The starting design was an 83-residue minibinder that sat against a largely helical face of its target, a hemerythrin HHE cation binding domain-containing protein from Streptomyces. All structures and binding effects described here were computed, and confirming them would take experiments.

Target sequence: MNDHHVPDGEQAGAGSALDRAGAVFMPLMSRRYLRELARYRVLLGSGTRIPPDRAEILVRWWELLTAVMTGHHRAMSEVFWELLRSKEPEFEGVVATMNLRYGLVGTSRSEAGRDLTRALRAGGSPGSAQLSFIRYHEEMSATSFWEEREIAPRALRCFSADEWRQVESYVLAVQAAEDRLGHVLPWLLDGMPAERSDAVFAAFPPHMVRTYRSEWLPAYERFSARAWPRQGGS

Starting binder: MKERFEQLLKEVENNPKYSESEKIDFKAFIRFYYEIAKKSGSPKVIKAAEEFSEFLAKDATDKTGPFKVFGNAYDLQDLAKAS

A model of the two together, with the target as the first chain:
Amino acid sequence: MNDHHVPDGEQAGAGSALDRAGAVFMPLMSRRYLRELARYRVLLGSGTRIPPDRAEILVRWWELLTAVMTGHHRAMSEVFWELLRSKEPEFEGVVATMNLRYGLVGTSRSEAGRDLTRALRAGGSPGSAQLSFIRYHEEMSATSFWEEREIAPRALRCFSADEWRQVESYVLAVQAAEDRLGHVLPWLLDGMPAERSDAVFAAFPPHMVRTYRSEWLPAYERFSARAWPRQGGS
Amino acid sequence: MKERFEQLLKEVENNPKYSESEKIDFKAFIRFYYEIAKKSGSPKVIKAAEEFSEFLAKDATDKTGPFKVFGNAYDLQDLAKAS
């Protein structure tokens, strides 16, 4: 019998080497995206009937999610891969492989997204999108695992603290340019302990922190509650 | 407007004060500011984008910090929304 254990470090809550290096938002993008794919996968497999108004909210949530991840791929391509490539000539091959992987999962994402949207808008149980979505979720997970194994150690060896801050800054800036930061920032921080999120805000402009607390977070919470209402149950 | 931003990208590339990582970062932000200005078309937004880009091309130092450059991007998009 083959044993395919999930590494204990993820379950123990220990920070990754990326987190200790100051790479906060870049790995959170991947983790939050995989969390979203898992939520849709569970929904599609549940047999649960989805009311039409919630189905449209779930379509809007998906459309925003894919726009966010397209922007994130841009940030990775324009700054992160270019920085990595600039460090050593032999990194060219691993960067090219990563670009190929992003292209292939992009095809799977488009297919799964069309099936998801169609199923949600058809009404009733959206289970008809389940197979393409499972395939996409597994492919995206494998790509994220490959990135963590092959890319992250190289960047950790080569990037200075200033270079990590440059990457982190651009990851957020791409979303700001498309007026998505008001959703993305609360979404990234959702599930983070308050003490840690407060420490993250120490580096941010004070007027942006006020806008986050007074406008962005409340709006995100309302939208999230409509898309993913809490189940009753004790 | 396009020609000015292209010139500023060349100035970043040729700036002897900047490390390779700074050149990559500042060029990416100048392209970012140009895209906001181009979408907006507003004279105020175009002027602010040019000023932020000129700062990056000529006088940005490690004292600016990455989140200041991000703060400028946020402010520029906020100005664009105000039309």

The binder's second helix ran from Ser21, hydrogen-bonded to target Glu163, past target Tyr170 and Ala173, to Glu35 and Lys39, which formed salt bridges with target Arg74 and Glu178. A binder loop placed Phe67 against target Ala203, and the fourth helix brought Phe70 and Tyr74 onto a hydrophobic patch around target Met208.

## Step 1: I24M

Binder Ile24, on the second helix, rested against target Val79, Glu82 and Leu83. Swapping it for methionine was predicted to weaken binding, so the starting design remained the running best. The variant could not be placed reliably on the target, which left no new contacts to explain the loss.

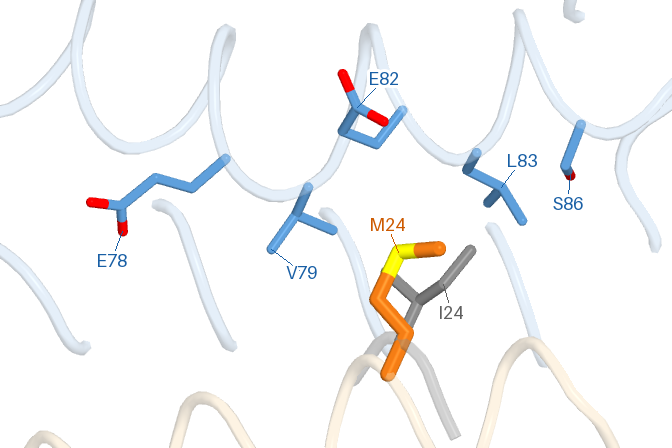
I24M is shown near target Val79, Glu82 and Leu83, with the old side chain in gray, the new one in orange and target residues in blue. Only one of the repeated predictions is pictured each time, with dashes for its possible hydrogen bonds; some don't hold up in repeat predictions, and the text doesn't count them.

## Step 2: Q77S

On the binder's fourth helix, serine replaced Gln77, which had touched target Ala177. The swap was predicted to be tolerated, without a gain, and was not kept. Ser77 only grazed target Ala176 and the binder shifted its position, suggesting that the glutamine's contact was dispensable or that the shift made up for it.

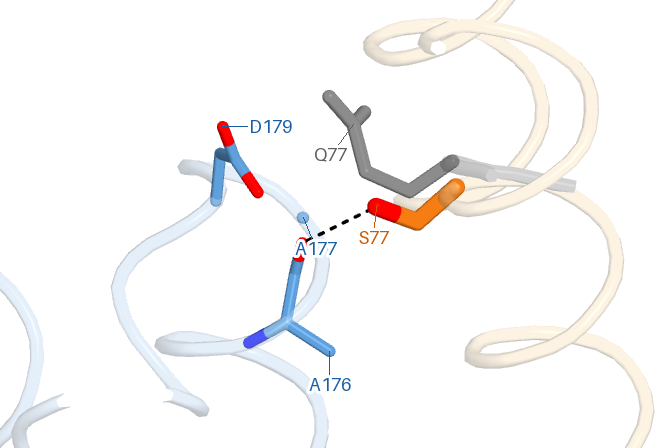
Q77S is shown with target Ala176, Ala177 and Asp179.

## Step 3: F70L

Binder Phe70, also on the fourth helix, lay against target Leu172, Ala173, Leu181 and Met208. Leucine here was predicted to strengthen binding, and this variant became the running best. Leu70 kept the contacts with Leu172, Ala173 and Met208 but exchanged Leu181 for target Phe204. A smaller, branched hydrophobic side chain may have fitted this patch more comfortably than a flat ring.

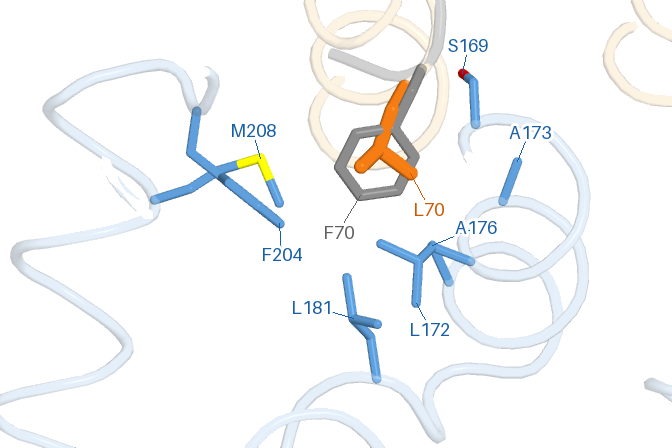
F70L is shown among target Leu172, Ala173, Leu181, Phe204 and Met208.

## Step 4: D25T

With F70L in place, threonine replaced binder Asp25, a second-helix residue that leaned on target Gln166. The change was predicted to be advantageous, making F70L + D25T the running best. Thr25 stayed against Gln166 and also formed a hydrogen bond to it. The gain could have come from that bond or from removing a charge, since carboxylates are costly to shield from water.

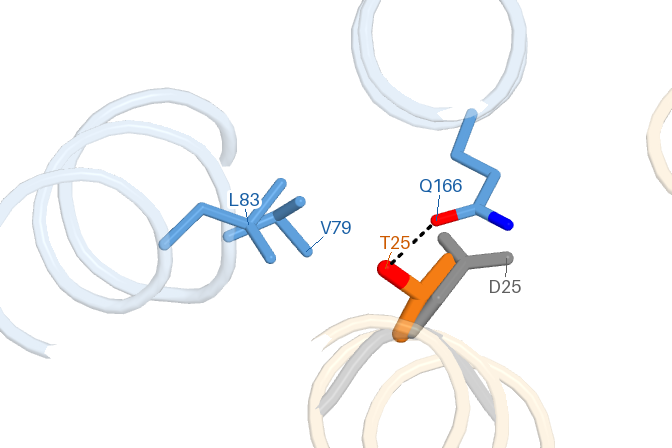
D25T is shown with target Val79, Leu83 and Gln166.

## Step 5: T25I

The binder's new Thr25, hydrogen-bonded to target Gln166, was changed to isoleucine. Predicted binding was about the same, and threonine stayed. Ile25 touched Gln166 without the hydrogen bond, while contacts appeared elsewhere, including binder Ser21 with target Lys87 and binder Lys39 with target Glu178. Unless those compensated, the bond probably mattered less than what threonine and isoleucine share, an uncharged, beta-branched side chain.

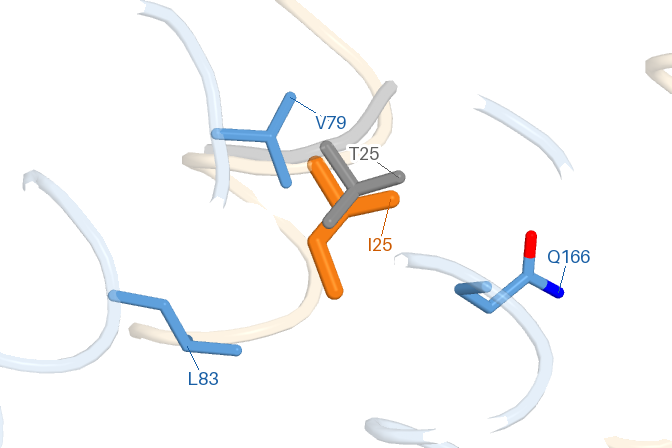
T25I is shown beside target Val79, Leu83 and Gln166.

## Step 6: I24V

In the running best, binder Ile24 contacted target Glu82 and Leu83. Trimming it to valine was predicted to be damaging, and the swap was dropped. Val24 reached only Leu83. Since methionine had also fared worse, this site seemed to prefer isoleucine's combination of reach and branching.

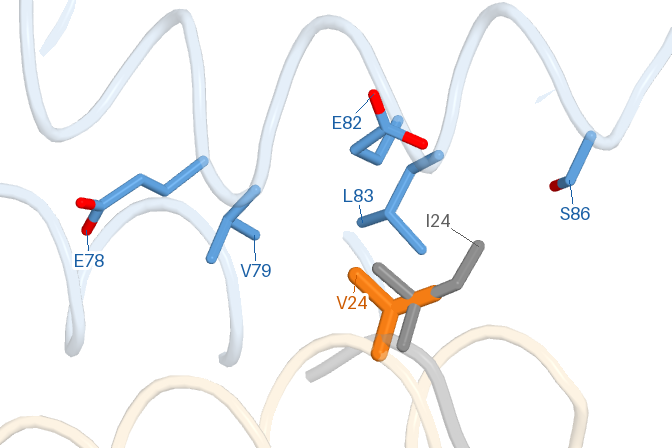
I24V is shown facing target Val79, Glu82 and Leu83.

## Step 7: E20D

Binder Glu20, on the second helix, only brushed target Ser86. Shortening it to aspartate made no real difference to predicted binding, so glutamate was retained. Asp20 had no lasting contact with the target, consistent with a peripheral position that had little to lose.

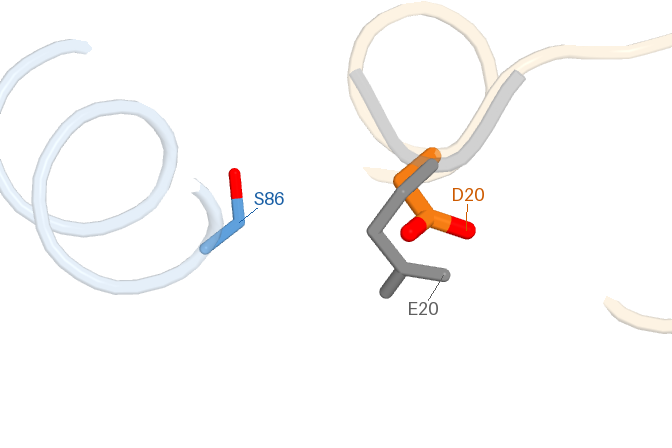
E20D is shown with target Ser86.

## Step 8: S21L

Leucine replaced binder Ser21, which sat against target Glu163 and hydrogen-bonded to it. This was predicted to weaken binding greatly, and serine stayed. Leu21 touched target Leu83, Glu163 and Gln166, and binder Lys39 gained a salt bridge to target Glu178, but the hydrogen bond was gone. Putting a greasy group beside a carboxylate may have cost more than the added contacts returned.

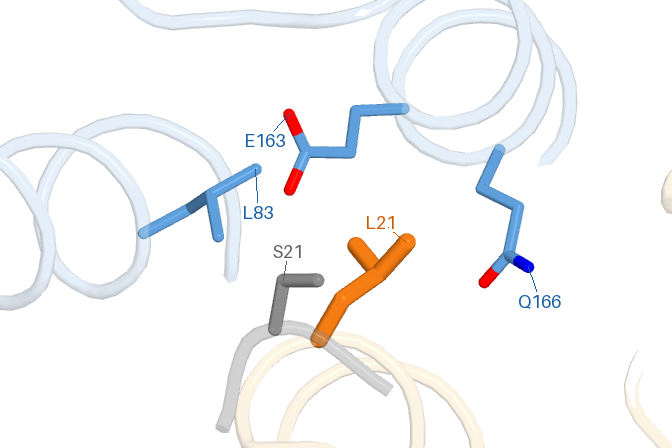
S21L is shown with target Leu83, Glu163 and Gln166.

## Step 9: S21R

Next, arginine took the place of binder Ser21, the partner of target Glu163. The prediction was strongly damaging, and the running best was unchanged. Arg21 contacted target Leu83, Glu163 and Gln166, hydrogen-bonding to Gln166 but forming no salt bridge with Glu163. Farther away, binder Tyr74 gained a hydrogen bond to target Thr211, and binder Gln77 lost touch with target Ala177. The long side chain may have been hard to accommodate despite its complementary charge.

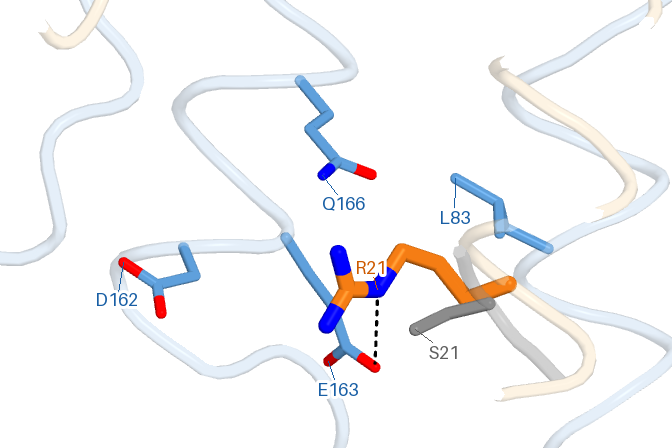
S21R is shown among target Leu83, Asp162, Glu163 and Gln166.

## Step 10: S21H

Binder Ser21, still bonded to target Glu163, was swapped for histidine. This was predicted to be tolerated but brought no advantage, so it was not carried forward. His21 touched target Leu83, Glu163 and Gln166 and hydrogen-bonded to Gln166. Meanwhile, binder Thr25 lost its packing against Gln166, and binder Phe32 and Glu35 lost their contacts with target Arg74. Histidine had the same partners as arginine, so the contacts did not explain their different outcomes.

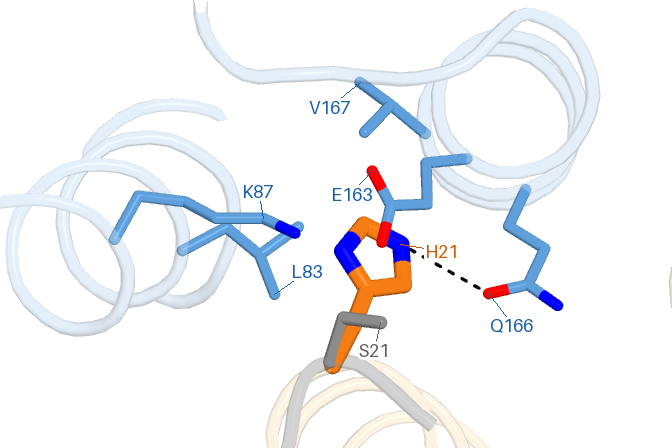
S21H is shown near target Leu83, Lys87, Glu163 and Gln166.

## Step 11: S21Q

Glutamine was then substituted for binder Ser21, opposite target Glu163. Binding was predicted to weaken, and the swap was discarded. Gln21 lay against target Leu83, Lys87 and Glu163, with its hydrogen bond going to target Ser86. Every replacement had lost the bond to Glu163, which may have contributed, but histidine's result argued against that loss, or size alone, as the full explanation.

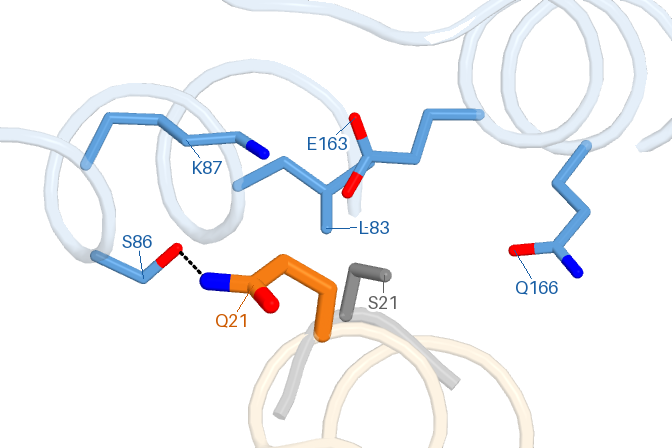
S21Q is shown with target Leu83, Ser86, Lys87 and Glu163.

## Step 12: F32L

Binder Phe32, on the second helix, contacted target Arg74, Tyr170, Ala173, Val174 and Ala177. Changing it to leucine was predicted to strengthen binding by a large margin, and F70L + D25T + F32L became the running best. Leu32 kept all those partners except Arg74, and the salt bridge between binder Lys39 and target Glu178 returned. The smaller side chain probably covered the hydrophobic surface while letting the helix settle more favorably.

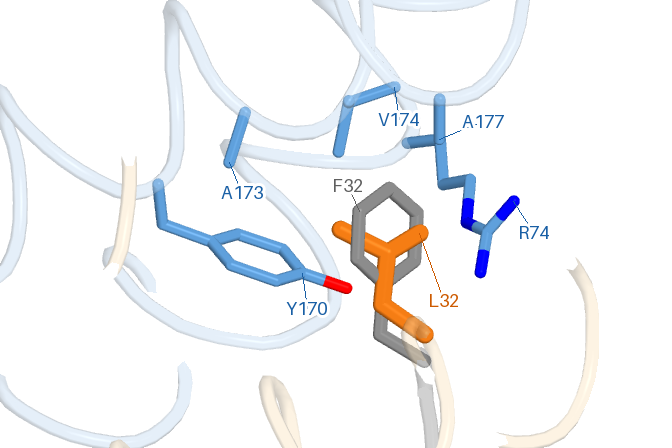
F32L is shown against target Arg74, Tyr170, Ala173, Val174 and Ala177.

## Step 13: F67V

Valine replaced Phe67 in the binder's loop, where the ring now touched target Phe25, Glu168, Ser169, Ala203 and Phe204. The swap was predicted to be neutral and was not adopted. Val67 rested on target Ala203, Phe204 and Pro205, while binder Thr25 traded its hydrogen bond to target Gln166 for contact with target Leu83. Hydrophobic contact around Ala203 and Phe204 apparently sufficed without a ring.

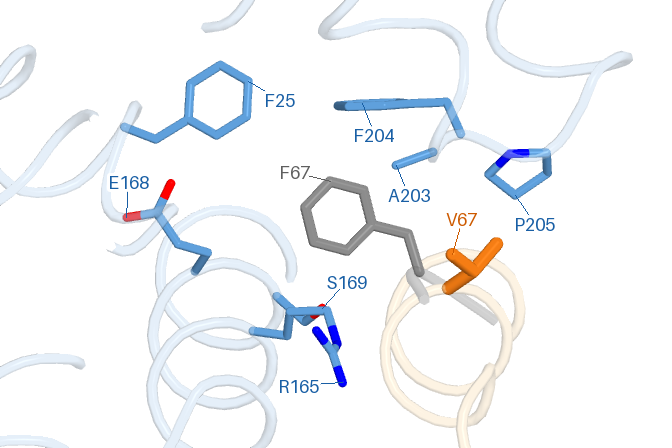
F67V is shown with target Phe25, Glu168, Ser169, Ala203, Phe204 and Pro205.

## Step 14: D62L

Binder Asp62, a loop residue, sat close to another negative charge, target Asp162. Leucine was predicted to be tolerated there, with no improvement, so aspartate remained. Leu62 touched target Asp162 and Gln166 and made a backbone hydrogen bond to Gln166. Among other changes, binder Lys63 gained a salt bridge to Asp162, and binder Thr25 lost its hydrogen bond to Gln166. The original repulsion may have been mild, or the gains and losses may have cancelled.

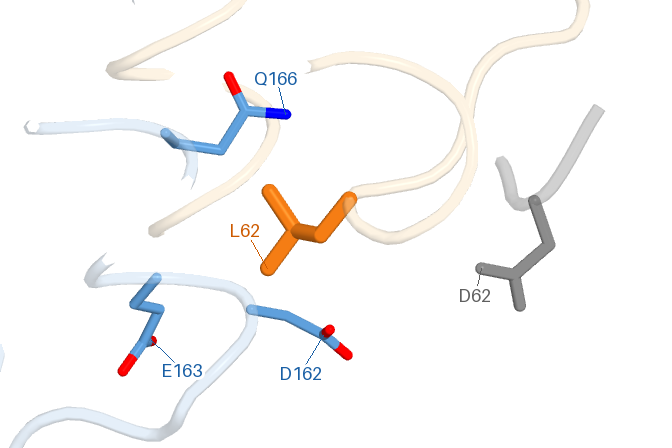
D62L is shown near target Asp162, Glu163 and Gln166, with the old binder overlaid on the new pose.

## Step 15: G65R

Binder Gly65, a loop residue with no persistent target contact, was changed to arginine. Predicted binding was essentially unchanged, and glycine was kept. Arg65 found no stable partner either, while binder Phe67 lost contact with target Phe25, Glu168 and Ser169. As with F67V, those contacts appeared to count for little.

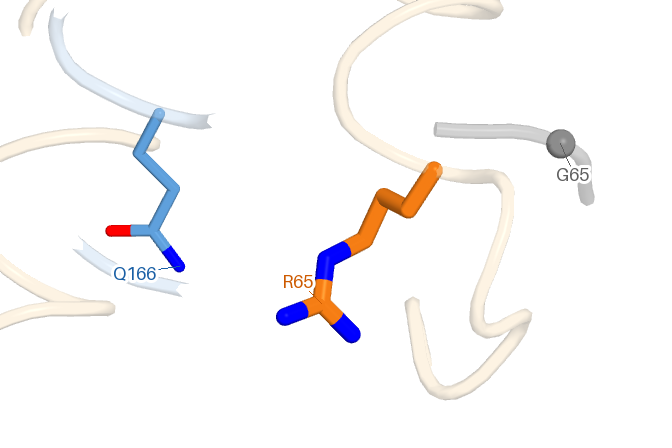
G65R is shown with target Gln166, with the old binder overlaid on the new pose.

## What this target wants

The overall best design was F70L + D25T + F32L, predicted to bind far more strongly than the start, with a confidently modelled interface.

Final binder: MKERFEQLLKEVENNPKYSESEKITFKAFIRLYYEIAKKSGSPKVIKAAEEFSEFLAKDATDKTGPFKVLGNAYDLQDLAKAS

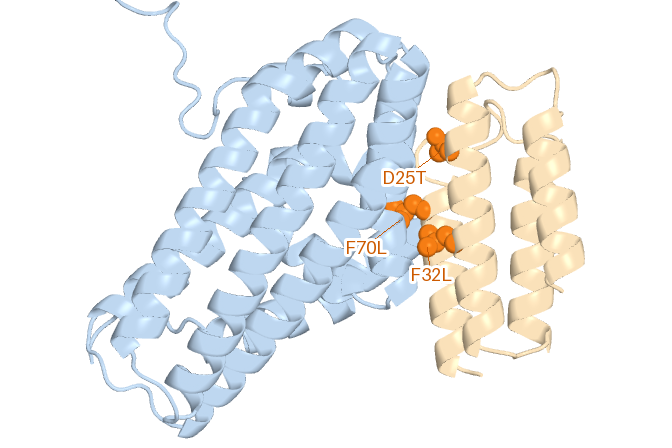
The whole final complex is shown with the target in pale blue, the binder in pale orange and the side chains from F70L + D25T + F32L as orange spheres.

The predictions favored leucine over phenylalanine at binder positions 32 and 70, facing the hydrophobic surface formed by target Tyr170, Leu172, Ala173, Val174, Phe204 and Met208. They also favored isoleucine at binder position 24 and an uncharged threonine or isoleucine at 25. At binder position 21, serine suited target Glu163, and only histidine matched it among the swaps tried.

Binder Phe29 and Tyr74 added aromatic contacts, and Glu35, Lys39 and Lys81 formed salt bridges with target Arg74, Glu178 and Asp179, although no swap tested their importance. The swaps at binder positions 20, 62, 65, 67 and 77 made little predicted difference.

The predictions argued against aspartate at binder position 25, methionine or valine at 24, and glutamine or especially leucine and arginine at 21. Overall, they favored side chains that fitted their site, and touching more of the target was no reliable guide to that fit.